# Substitutions in a nanobody against a response regulatory domain-containing protein

The target is a response regulatory domain-containing protein from Chloroflexota.

Target sequence: MTQNSENPLALIIEDDPDAATIFSQALQAAEFEVETATTGTQALERLKYTAPAVVILDMHLPYVAGADILDYINTEPRLMKTQVIIITGDHELANDPALQQQGRVIQILVKPVIYSRLHDLAQLLKLSIKGGTP

Starting nanobody, numbered sequentially along its chain: QVQLVESGGGSAQPGGSLRLSCAVSGSGFSIVLAGWFRQAPGKQRELVARIFVLSGSANYADSVKGRFTISRDNGWNTVYLQSNSLKPEDSAVYYCNVYIDDLITLPYIEYWGQGTQVTVSS

In silico complex, binder last:
Amino acid sequence: MTQNSENPLALIIEDDPDAATIFSQALQAAEFEVETATTGTQALERLKYTAPAVVILDMHLPYVAGADILDYINTEPRLMKTQVIIITGDHELANDPALQQQGRVIQILVKPVIYSRLHDLAQLLKLSIKGGTP
Amino acid sequence: QVQLVESGGGSAQPGGSLRLSCAVSGSGFSIVLAGWFRQAPGKQRELVARIFVLSGSANYADSVKGRFTISRDNGWNTVYLQSNSLKPEDSAVYYCNVYIDDLITLPYIEYWGQGTQVTVSS
Repeated sequence: MTQNSENPLALIIEDDPDAATIFSQALQAAEFEVETATTGTQALERLKYTAPAVVILDMHLPYVAGADILDYINTEPRLMKTQVIIITGDHELANDPALQQQGRVIQILVKPVIYSRLHDLAQLLKLSIKGGTP
Repeated sequence: QVQLVESGGGSAQPGGSLRLSCAVSGSGFSIVLAGWFRQAPGKQRELVARIFVLSGSANYADSVKGRFTISRDNGWNTVYLQSNSLKPEDSAVYYCNVYIDDLITLPYIEYWGQGTQVTVSS
């Protein structure tokens, strides 16, 4: 038996450590490798060197707006396969058509985000990744 | 109540085209992930194409890449499969499959259409 399974990478961008733990556990349970960034600056540095399958993006971050991170993902050719799950406490932002029309955003979740909601979405993402089976 | 209505199946000549549609009706739901599967007689149901409805991100079975395109309408309640350069091997019953977020039920709810026949003559 030789297992050469490379779990897809999830980058969690969240400054609240309790939320980051819940998100990490949900993604790990869906068999993602997880990295966490607590600031937008840290996230941008990691995105220069990694190509996550999914980014979990809290739109409220210190120093670098979540919109700047989303713009970087949308314009960087190396990240063309990176998908984004947005997490926000702002109900008006969650319903903003401009955000919903972003080409990489697969879902927008309104806080509080419970473990099972994110875990189930991660499982759906795994179904869509090439090489996964139904 | 969520209902799926498939249409657009039928007969085609080799090299021809068909456009399959899956209209999802109901209220209080949004579609997260939609796809098309197919099943030929005596074979297992297989994935053809899948799309995240919000982003438009799609992926395809190797057997249909470059020939089939999955898409959705601006209202995000109809999913399409544009099937070009059809081959006899594409003959099958095609099924629409969706995952619905009703904002209440966990996990996401999976629905299947009743199927539409595609027949490509040899």

All structures and binding outcomes here are computed predictions, and none has been checked by experiment.

## Phe52Leu/Tyr99Ile

What happens when two aromatic binder residues become aliphatic?

Phe52Leu/Tyr99Ile is a large predicted loss. In the starting design, Phe52 in CDR2 rests on target Ile106, Leu125 and Ser128, while Tyr99 in CDR3 covers target Leu124 and Leu127. The variant cannot be placed reliably, and neither substitution can be blamed alone.

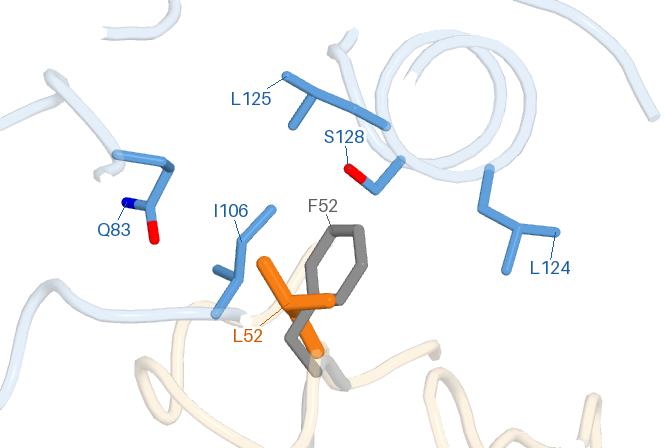
Phe52Leu is overlaid on the earlier pose near target Ile106, Leu125 and Ser128, with the old side chain gray, the new one orange and target residues blue. Throughout, dashed lines are the polar contacts of just the one model drawn; the text goes by what most predictions agree on, which may be fewer bonds.

## Val32Asn/Ser57Gly

How do an amide in CDR1 and a glycine in CDR2 fare?

Val32Asn/Ser57Gly is predicted to bind far more weakly, with no dependable pose. Val32 touches target Leu124, and Ser57 hydrogen-bonds to target Gln83. Asparagine may suit that hydrophobic neighbor poorly, and glycine has no hydroxyl to offer.

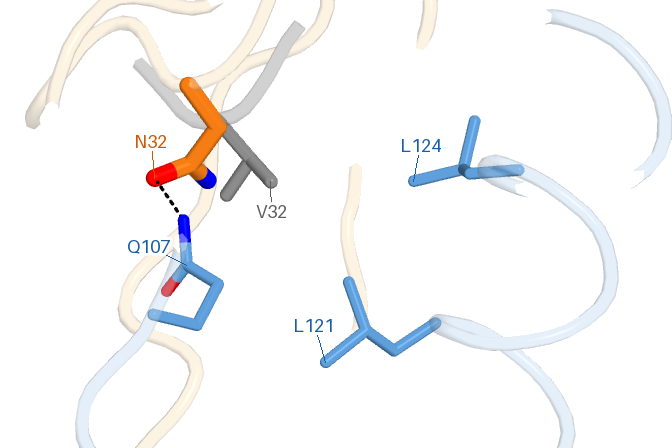
Val32Asn is shown with target Gln107, Leu121 and Leu124.

## Arg50Ile/Asp101Gln/Leu106Gln

What if two charges and a leucine are replaced?

Arg50Ile/Asp101Gln/Leu106Gln sharply reduces predicted binding and leaves the pose uncertain. Arg50 hydrogen-bonds to the backbone of target Leu127. Asp101 forms a salt bridge with target Arg117, which binder Leu106 also touches. Losing both polar links plausibly contributes.

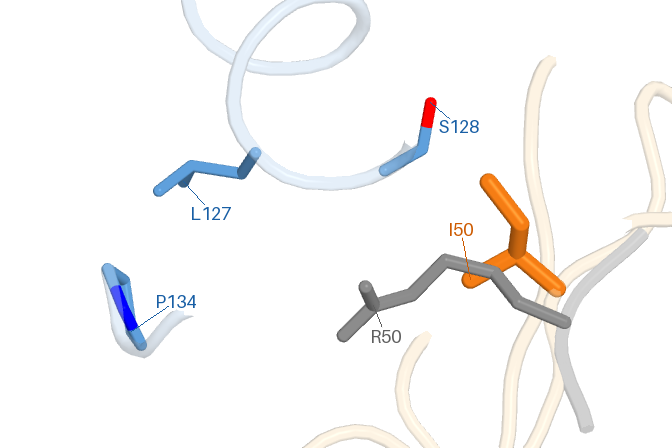
Arg50Ile appears beside target Leu127, Ser128 and Pro134.

## Phe52Gly/Ser55Glu/Leu106Ile/Pro107Asp

How does the binder respond to two new acids, a glycine and an isoleucine?

Phe52Gly/Ser55Glu/Leu106Ile/Pro107Asp is computed to be unfavorable, and the pose shifts. Gly52 only grazes target Ser128. Residue 55 loses its backbone hydrogen bond with target Val105 and moves against target Lys81 and Gln83. Ile106 stays on target Arg117, but Asp107 loses proline's contact with target Asp120, possibly through charge repulsion.

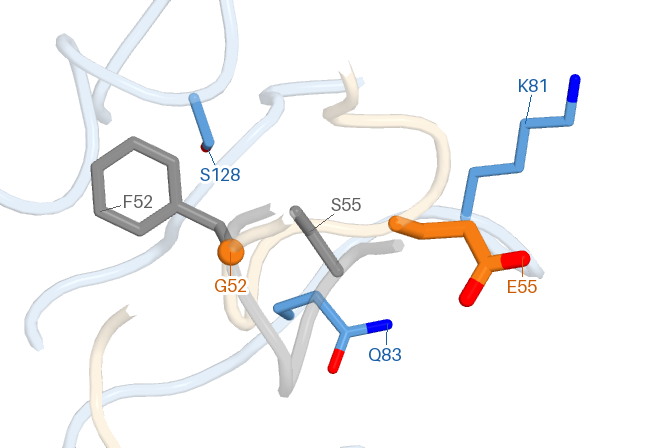
Ser55Glu/Phe52Gly is shown near target Lys81, Gln83 and Ser128, with the old binder overlaid on the new pose.

## Leu33Ile/Phe52Ile/Tyr99Leu

What comes of an aliphatic substitution in each CDR?

Leu33Ile/Phe52Ile/Tyr99Leu is expected to be a much weaker binder. Together, the original residues cover the target helix at Leu124, Leu125, Leu127 and Ser128. No convincing complex emerges, suggesting that this surface needs the right shapes as well as hydrophobicity.

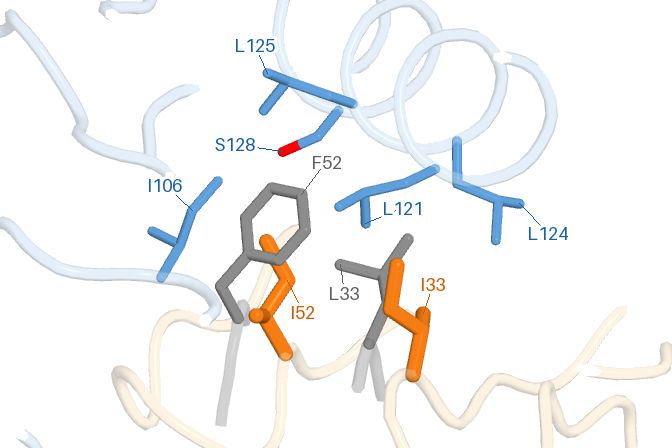
Phe52Ile/Leu33Ile is drawn with target Ile106, Leu124, Leu125 and Ser128.

## Phe52Asn/Leu54Ala

What if CDR2 becomes less bulky and more polar?

Phe52Asn/Leu54Ala brings a large predicted loss and no trustworthy pose. Leu54 lies against target Gln100, Val105, Ile106 and Gln107, sharing Ile106 with binder Phe52. Shrinking both side chains probably leaves that patch poorly covered.

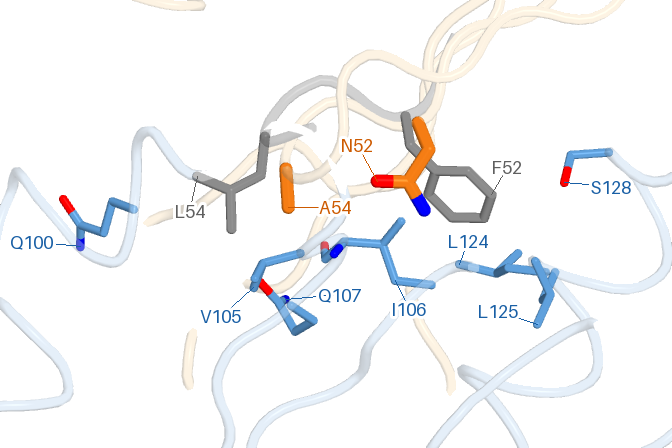
Leu54Ala/Phe52Asn is laid onto the earlier pose beside target Val105, Ile106 and Leu125.

## Arg50Ala/Tyr99Phe

What follows from trimming an arginine and removing a hydroxyl?

Arg50Ala/Tyr99Phe is computed to be strongly unfavorable, with no settled placement. Both original residues contact target Leu127. Alanine cannot reproduce arginine's hydrogen bond to that backbone, although the missing tyrosine hydroxyl may also matter.

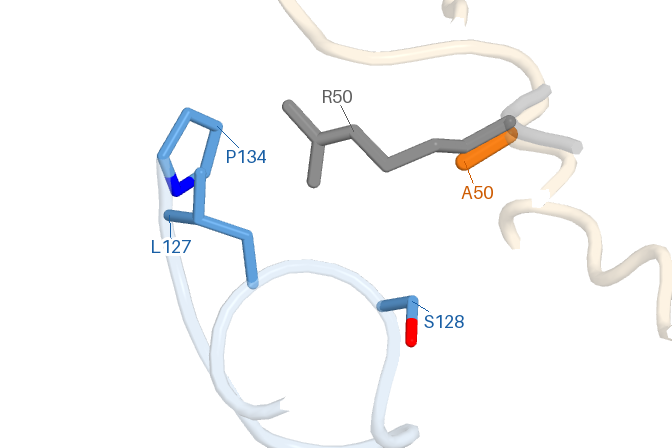
Arg50Ala is laid onto the earlier pose near target Leu127, Ser128 and Pro134.

## Ser55Asn/Ser57Phe/Leu106Tyr

How do three larger side chains fare?

Ser55Asn/Ser57Phe/Leu106Tyr is predicted to bind more tightly and becomes the current lead. Ser55 made a backbone hydrogen bond with target Val105, whereas Asn55 bonds to target Gln83 and the backbone of Gly103 and Arg104. Phe57 trades serine's hydrogen bond for packing against target Gln83, Ile106 and Leu125. Tyr106 simply keeps the contact with target Arg117. The richer CDR2 contacts may explain the gain, though no substitution is tested alone.

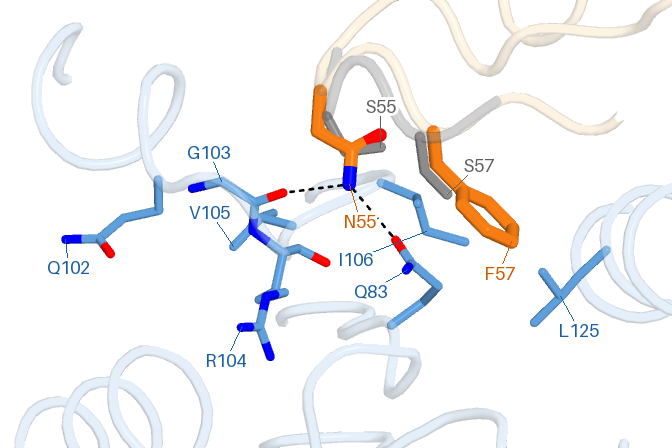
Ser55Asn/Ser57Phe is shown with target Gln83, Gly103, Arg104, Ile106 and Leu125.

## Leu33Phe/Phe52Leu/Tyr106Arg/Tyr108Asn

What if one ring is added and three are removed?

With Leu33Phe/Phe52Leu/Tyr106Arg/Tyr108Asn, predicted binding is greatly reduced from the current lead, and the pose is unreliable. Tyr108 lies along target Asp120, Leu121 and Leu124, a stretch asparagine would probably struggle to cover. Arg106 may also repel target Arg117.

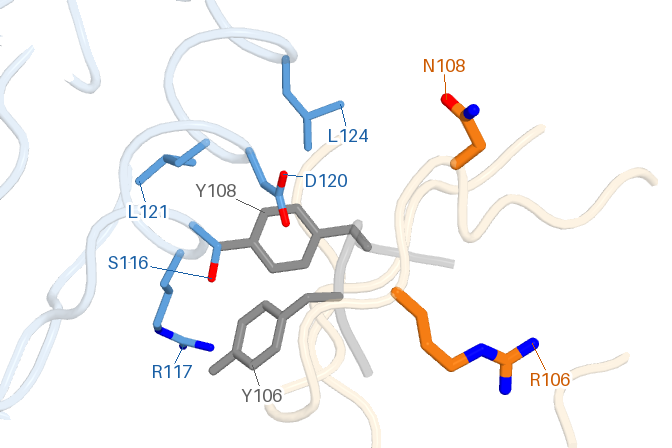
Tyr108Asn/Tyr106Arg is overlaid on the earlier pose near target Arg117, Asp120 and Leu124.

## Phe52Thr/Tyr108Phe

What does a threonine in CDR2 do alongside a phenylalanine in CDR3?

Phe52Thr/Tyr108Phe is predicted to bind much more weakly, with no credible pose. Phe108 retains a ring, but threonine is probably too small and polar to replace Phe52 against target Ile106, Leu124, Leu125 and Ser128.

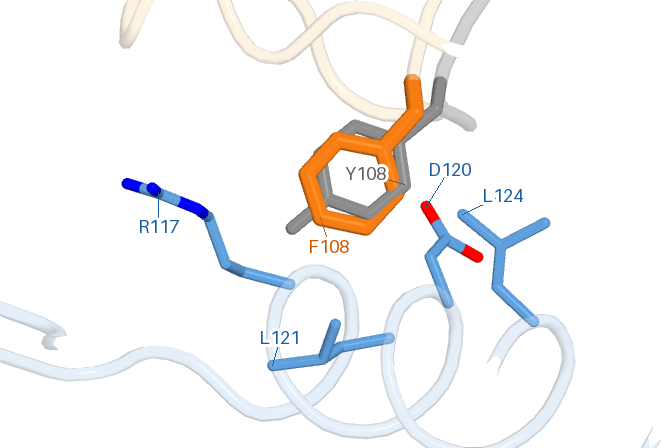
Tyr108Phe appears with target Arg117, Asp120, Leu121 and Leu124.

## Phe57Leu/Asn59Ser/Tyr106Phe

How do three smaller side chains fare?

Phe57Leu/Asn59Ser/Tyr106Phe is a predicted loss. Leu57 reaches target Gln83 but no longer Ile106 or Leu125. Ser59 touches target Gly131, giving up asparagine's hydrogen bond to the backbone of target Ser128. Phe106 moves from target Arg117 to Ile114 and Ser116, and binder Asn55 loses its bond to target Arg104. These setbacks may add up.

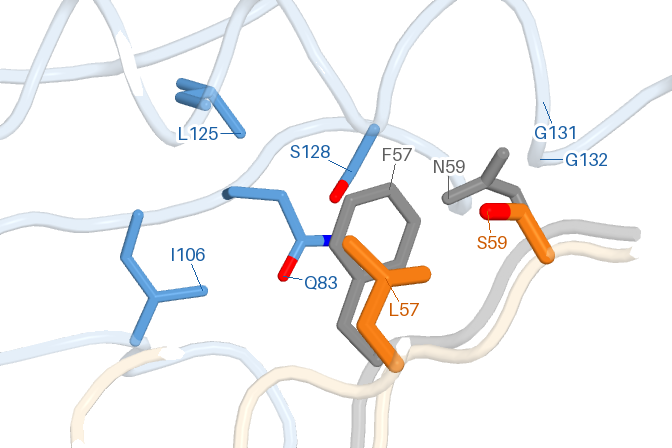
Phe57Leu/Asn59Ser is drawn with target Gln83, Ile106, Leu125, Ser128 and Gly131.

## Phe52Leu/Leu54Lys

What happens when CDR2 sheds a ring and takes on a charge?

Phe52Leu/Leu54Lys is expected to be a weaker binder. Leu52 touches target Gln83 and Ser128 but leaves Ile106, Leu124 and Leu125. Lys54 hydrogen-bonds to target Gln100, while binder Asn55 loses its bonds to target Gly103 and Arg104. The new contacts apparently do not repay those lost.

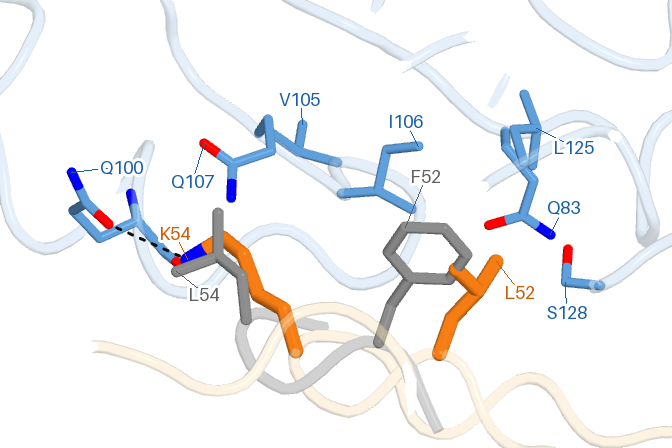
Leu54Lys/Phe52Leu is shown with target Gln83, Gln100, Ile106 and Ser128.

## Val32Phe/Pro107Glu

What do a ring in CDR1 and an acid in CDR3 bring?

Val32Phe/Pro107Glu improves predicted binding and becomes the current lead. Where valine touched only target Leu124, Phe32 spans target Ile106, Gln107, Leu121 and Leu124. Glu107 finds no lasting partner, and proline had only brushed target Asp120. Nearby contacts rearrange, with binder Leu33 and Phe52 leaving target Leu124. The ring's reach from helix to strand is the likelier source of the gain, though removing proline could contribute.

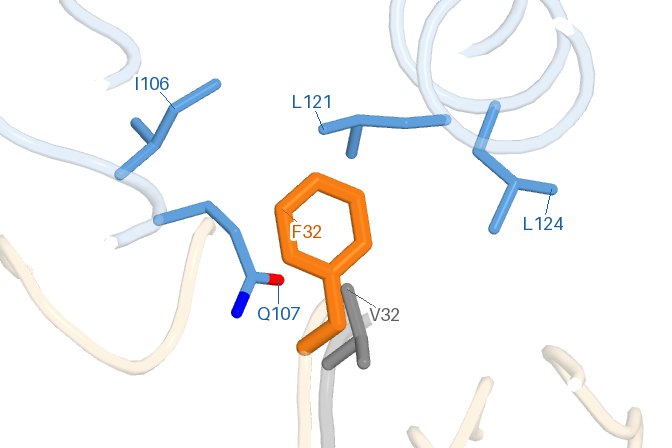
Val32Phe appears among target Ile106, Gln107, Leu121 and Leu124.

## Arg50Tyr/Leu54Phe/Tyr99Arg

What if arginine and tyrosine swap places while a leucine grows?

Arg50Tyr/Leu54Phe/Tyr99Arg is computed to be highly unfavorable, and its placement is unresolved. In the current lead, Arg50 bonds to the target backbone at Leu127 and Gly132, and Tyr99 covers target Leu124 and Leu127. The swap probably disrupts both roles, while Phe54 may crowd target Val105 and Ile106.

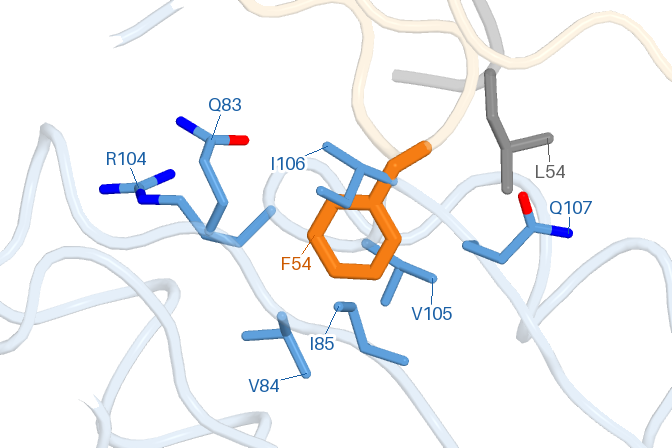
Leu54Phe is laid onto the earlier pose near target Gln83, Val105 and Ile106.

## Leu54Gly/Tyr108Phe/Glu110Gln

What results from removing a side chain, a hydroxyl and a charge?

Leu54Gly/Tyr108Phe/Glu110Gln is predicted to bind more weakly. Gly54 loses leucine's hold on target Val105 and Ile106, a plausible cause. Phe108 gives up a hydrogen bond to target Gln107 but stays on the helix and adds target Arg117. Binder Phe32 also leaves target Gln107, while Gln110 firms up a marginal contact with target Pro134.

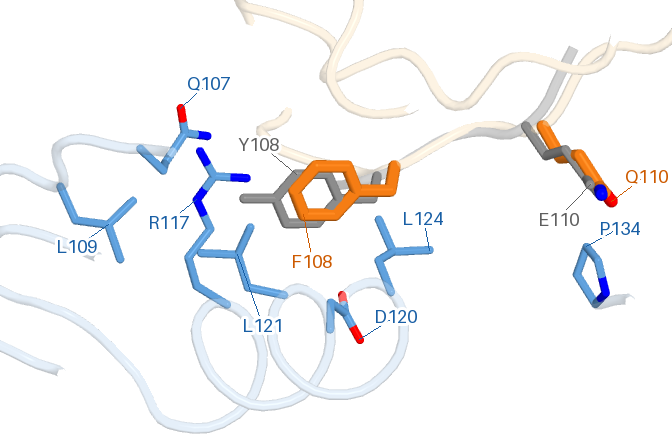
Tyr108Phe/Glu110Gln is drawn with target Gln107, Arg117, Leu124 and Pro134.

## Tyr99Val/Asp101Leu/Tyr106Trp/Tyr108Trp

How does a more hydrophobic CDR3 fare?

Tyr99Val/Asp101Leu/Tyr106Trp/Tyr108Trp is a large predicted loss, without a reliable complex. Leucine cannot keep the salt bridge to target Arg117, and valine offers target Leu124 and Leu127 less surface. The tryptophans may also be too bulky for the tyrosines' places along the helix.

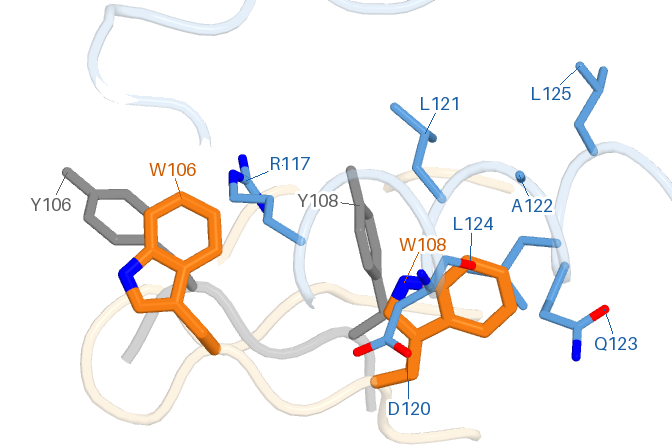
Tyr108Trp/Tyr106Trp is overlaid on the earlier pose beside target Arg117, Asp120, Leu121 and Leu124.

## Phe52Leu/Leu54Lys/Asp102Asn/Tyr108Phe

What happens when an earlier CDR2 pair returns with two CDR3 substitutions?

Phe52Leu/Leu54Lys/Asp102Asn/Tyr108Phe is a predicted gain and becomes the current lead. Lys54 hydrogen-bonds to the target backbone at Gln100, Gln102 and Val105, which leucine's side chain cannot do. Leu52 keeps target Gln83 and Ser128 but releases Ile106 and Leu125. Phe108 again trades its bond to target Gln107 for contact with Arg117, and binder residue 102 has no stable contact before or after.

Binder Leu33 gains target Leu124 and Ser128, while binder Asn55 loses its bond to target Arg104. Since Phe52Leu/Leu54Lys was unfavorable earlier, context appears to matter. Perhaps binder Phe32, now covering target Ile106, makes the ring at 52 dispensable, but the CDR3 substitutions could also be responsible.

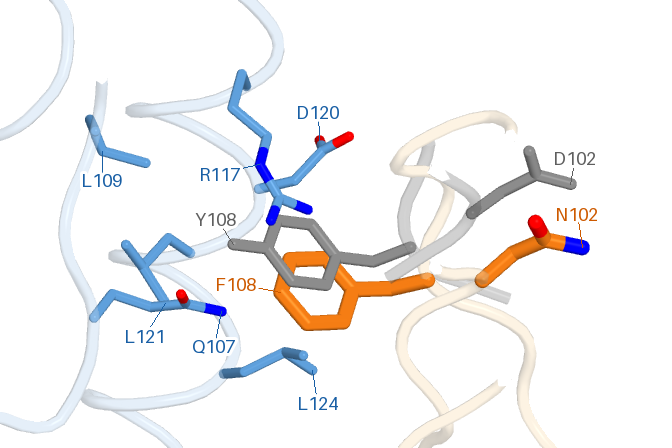
Tyr108Phe/Asp102Asn is shown with target Gln107, Arg117, Asp120, Leu121 and Leu124.

## What the predictions favor

The best design overall carries Val32Phe/Phe52Leu/Leu54Lys/Ser55Asn/Ser57Phe/Asp102Asn/Leu106Tyr/Pro107Glu/Tyr108Phe and is expected to be a much stronger binder than the starting nanobody.

Final sequence: QVQLVESGGGSAQPGGSLRLSCAVSGSGFSIFLAGWFRQAPGKQRELVARILVKNGFANYADSVKGRFTISRDNGWNTVYLQSNSLKPEDSAVYYCNVYIDNLITYEFIEYWGQGTQVTVSS

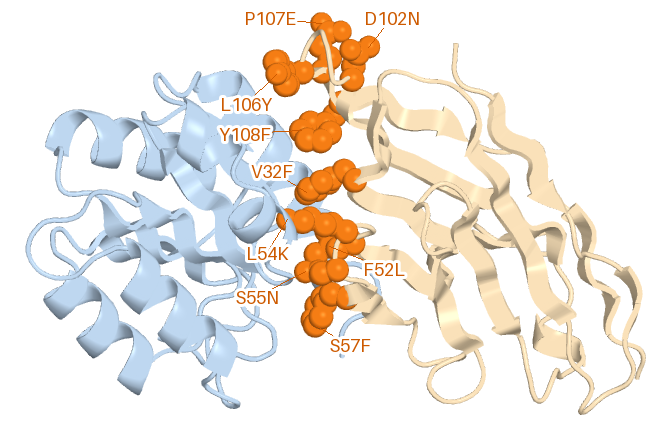
The whole final complex shows the target in pale blue, the binder in pale orange and side chains that differ from the start as orange spheres.

Against the target's hydrophobic helix face at Leu121, Leu124 and Leu127, the predictions favor aromatic rings at binder positions 32, 99 and 108, supported by a leucine at 33. They also favor binder Phe57, which ends up against target Lys81.

Around that core, they favor polar side chains that reach the target backbone: binder Lys54 and Asn55 along target residues 100 to 105, and binder Arg50 and Asn59 at target Leu127 and Ser128. Target Arg117 is met by an acid at binder position 101 and a tyrosine at 106.

The predictions argue against replacing binder Arg50, Tyr99 or Asp101, cutting position 54 to alanine or glycine, placing tiny or polar residues at 52, or using asparagine or tryptophan at 108. Leucine at 52 appears in only one favorable combination. Because every design changes several residues, these preferences are inferences from combinations.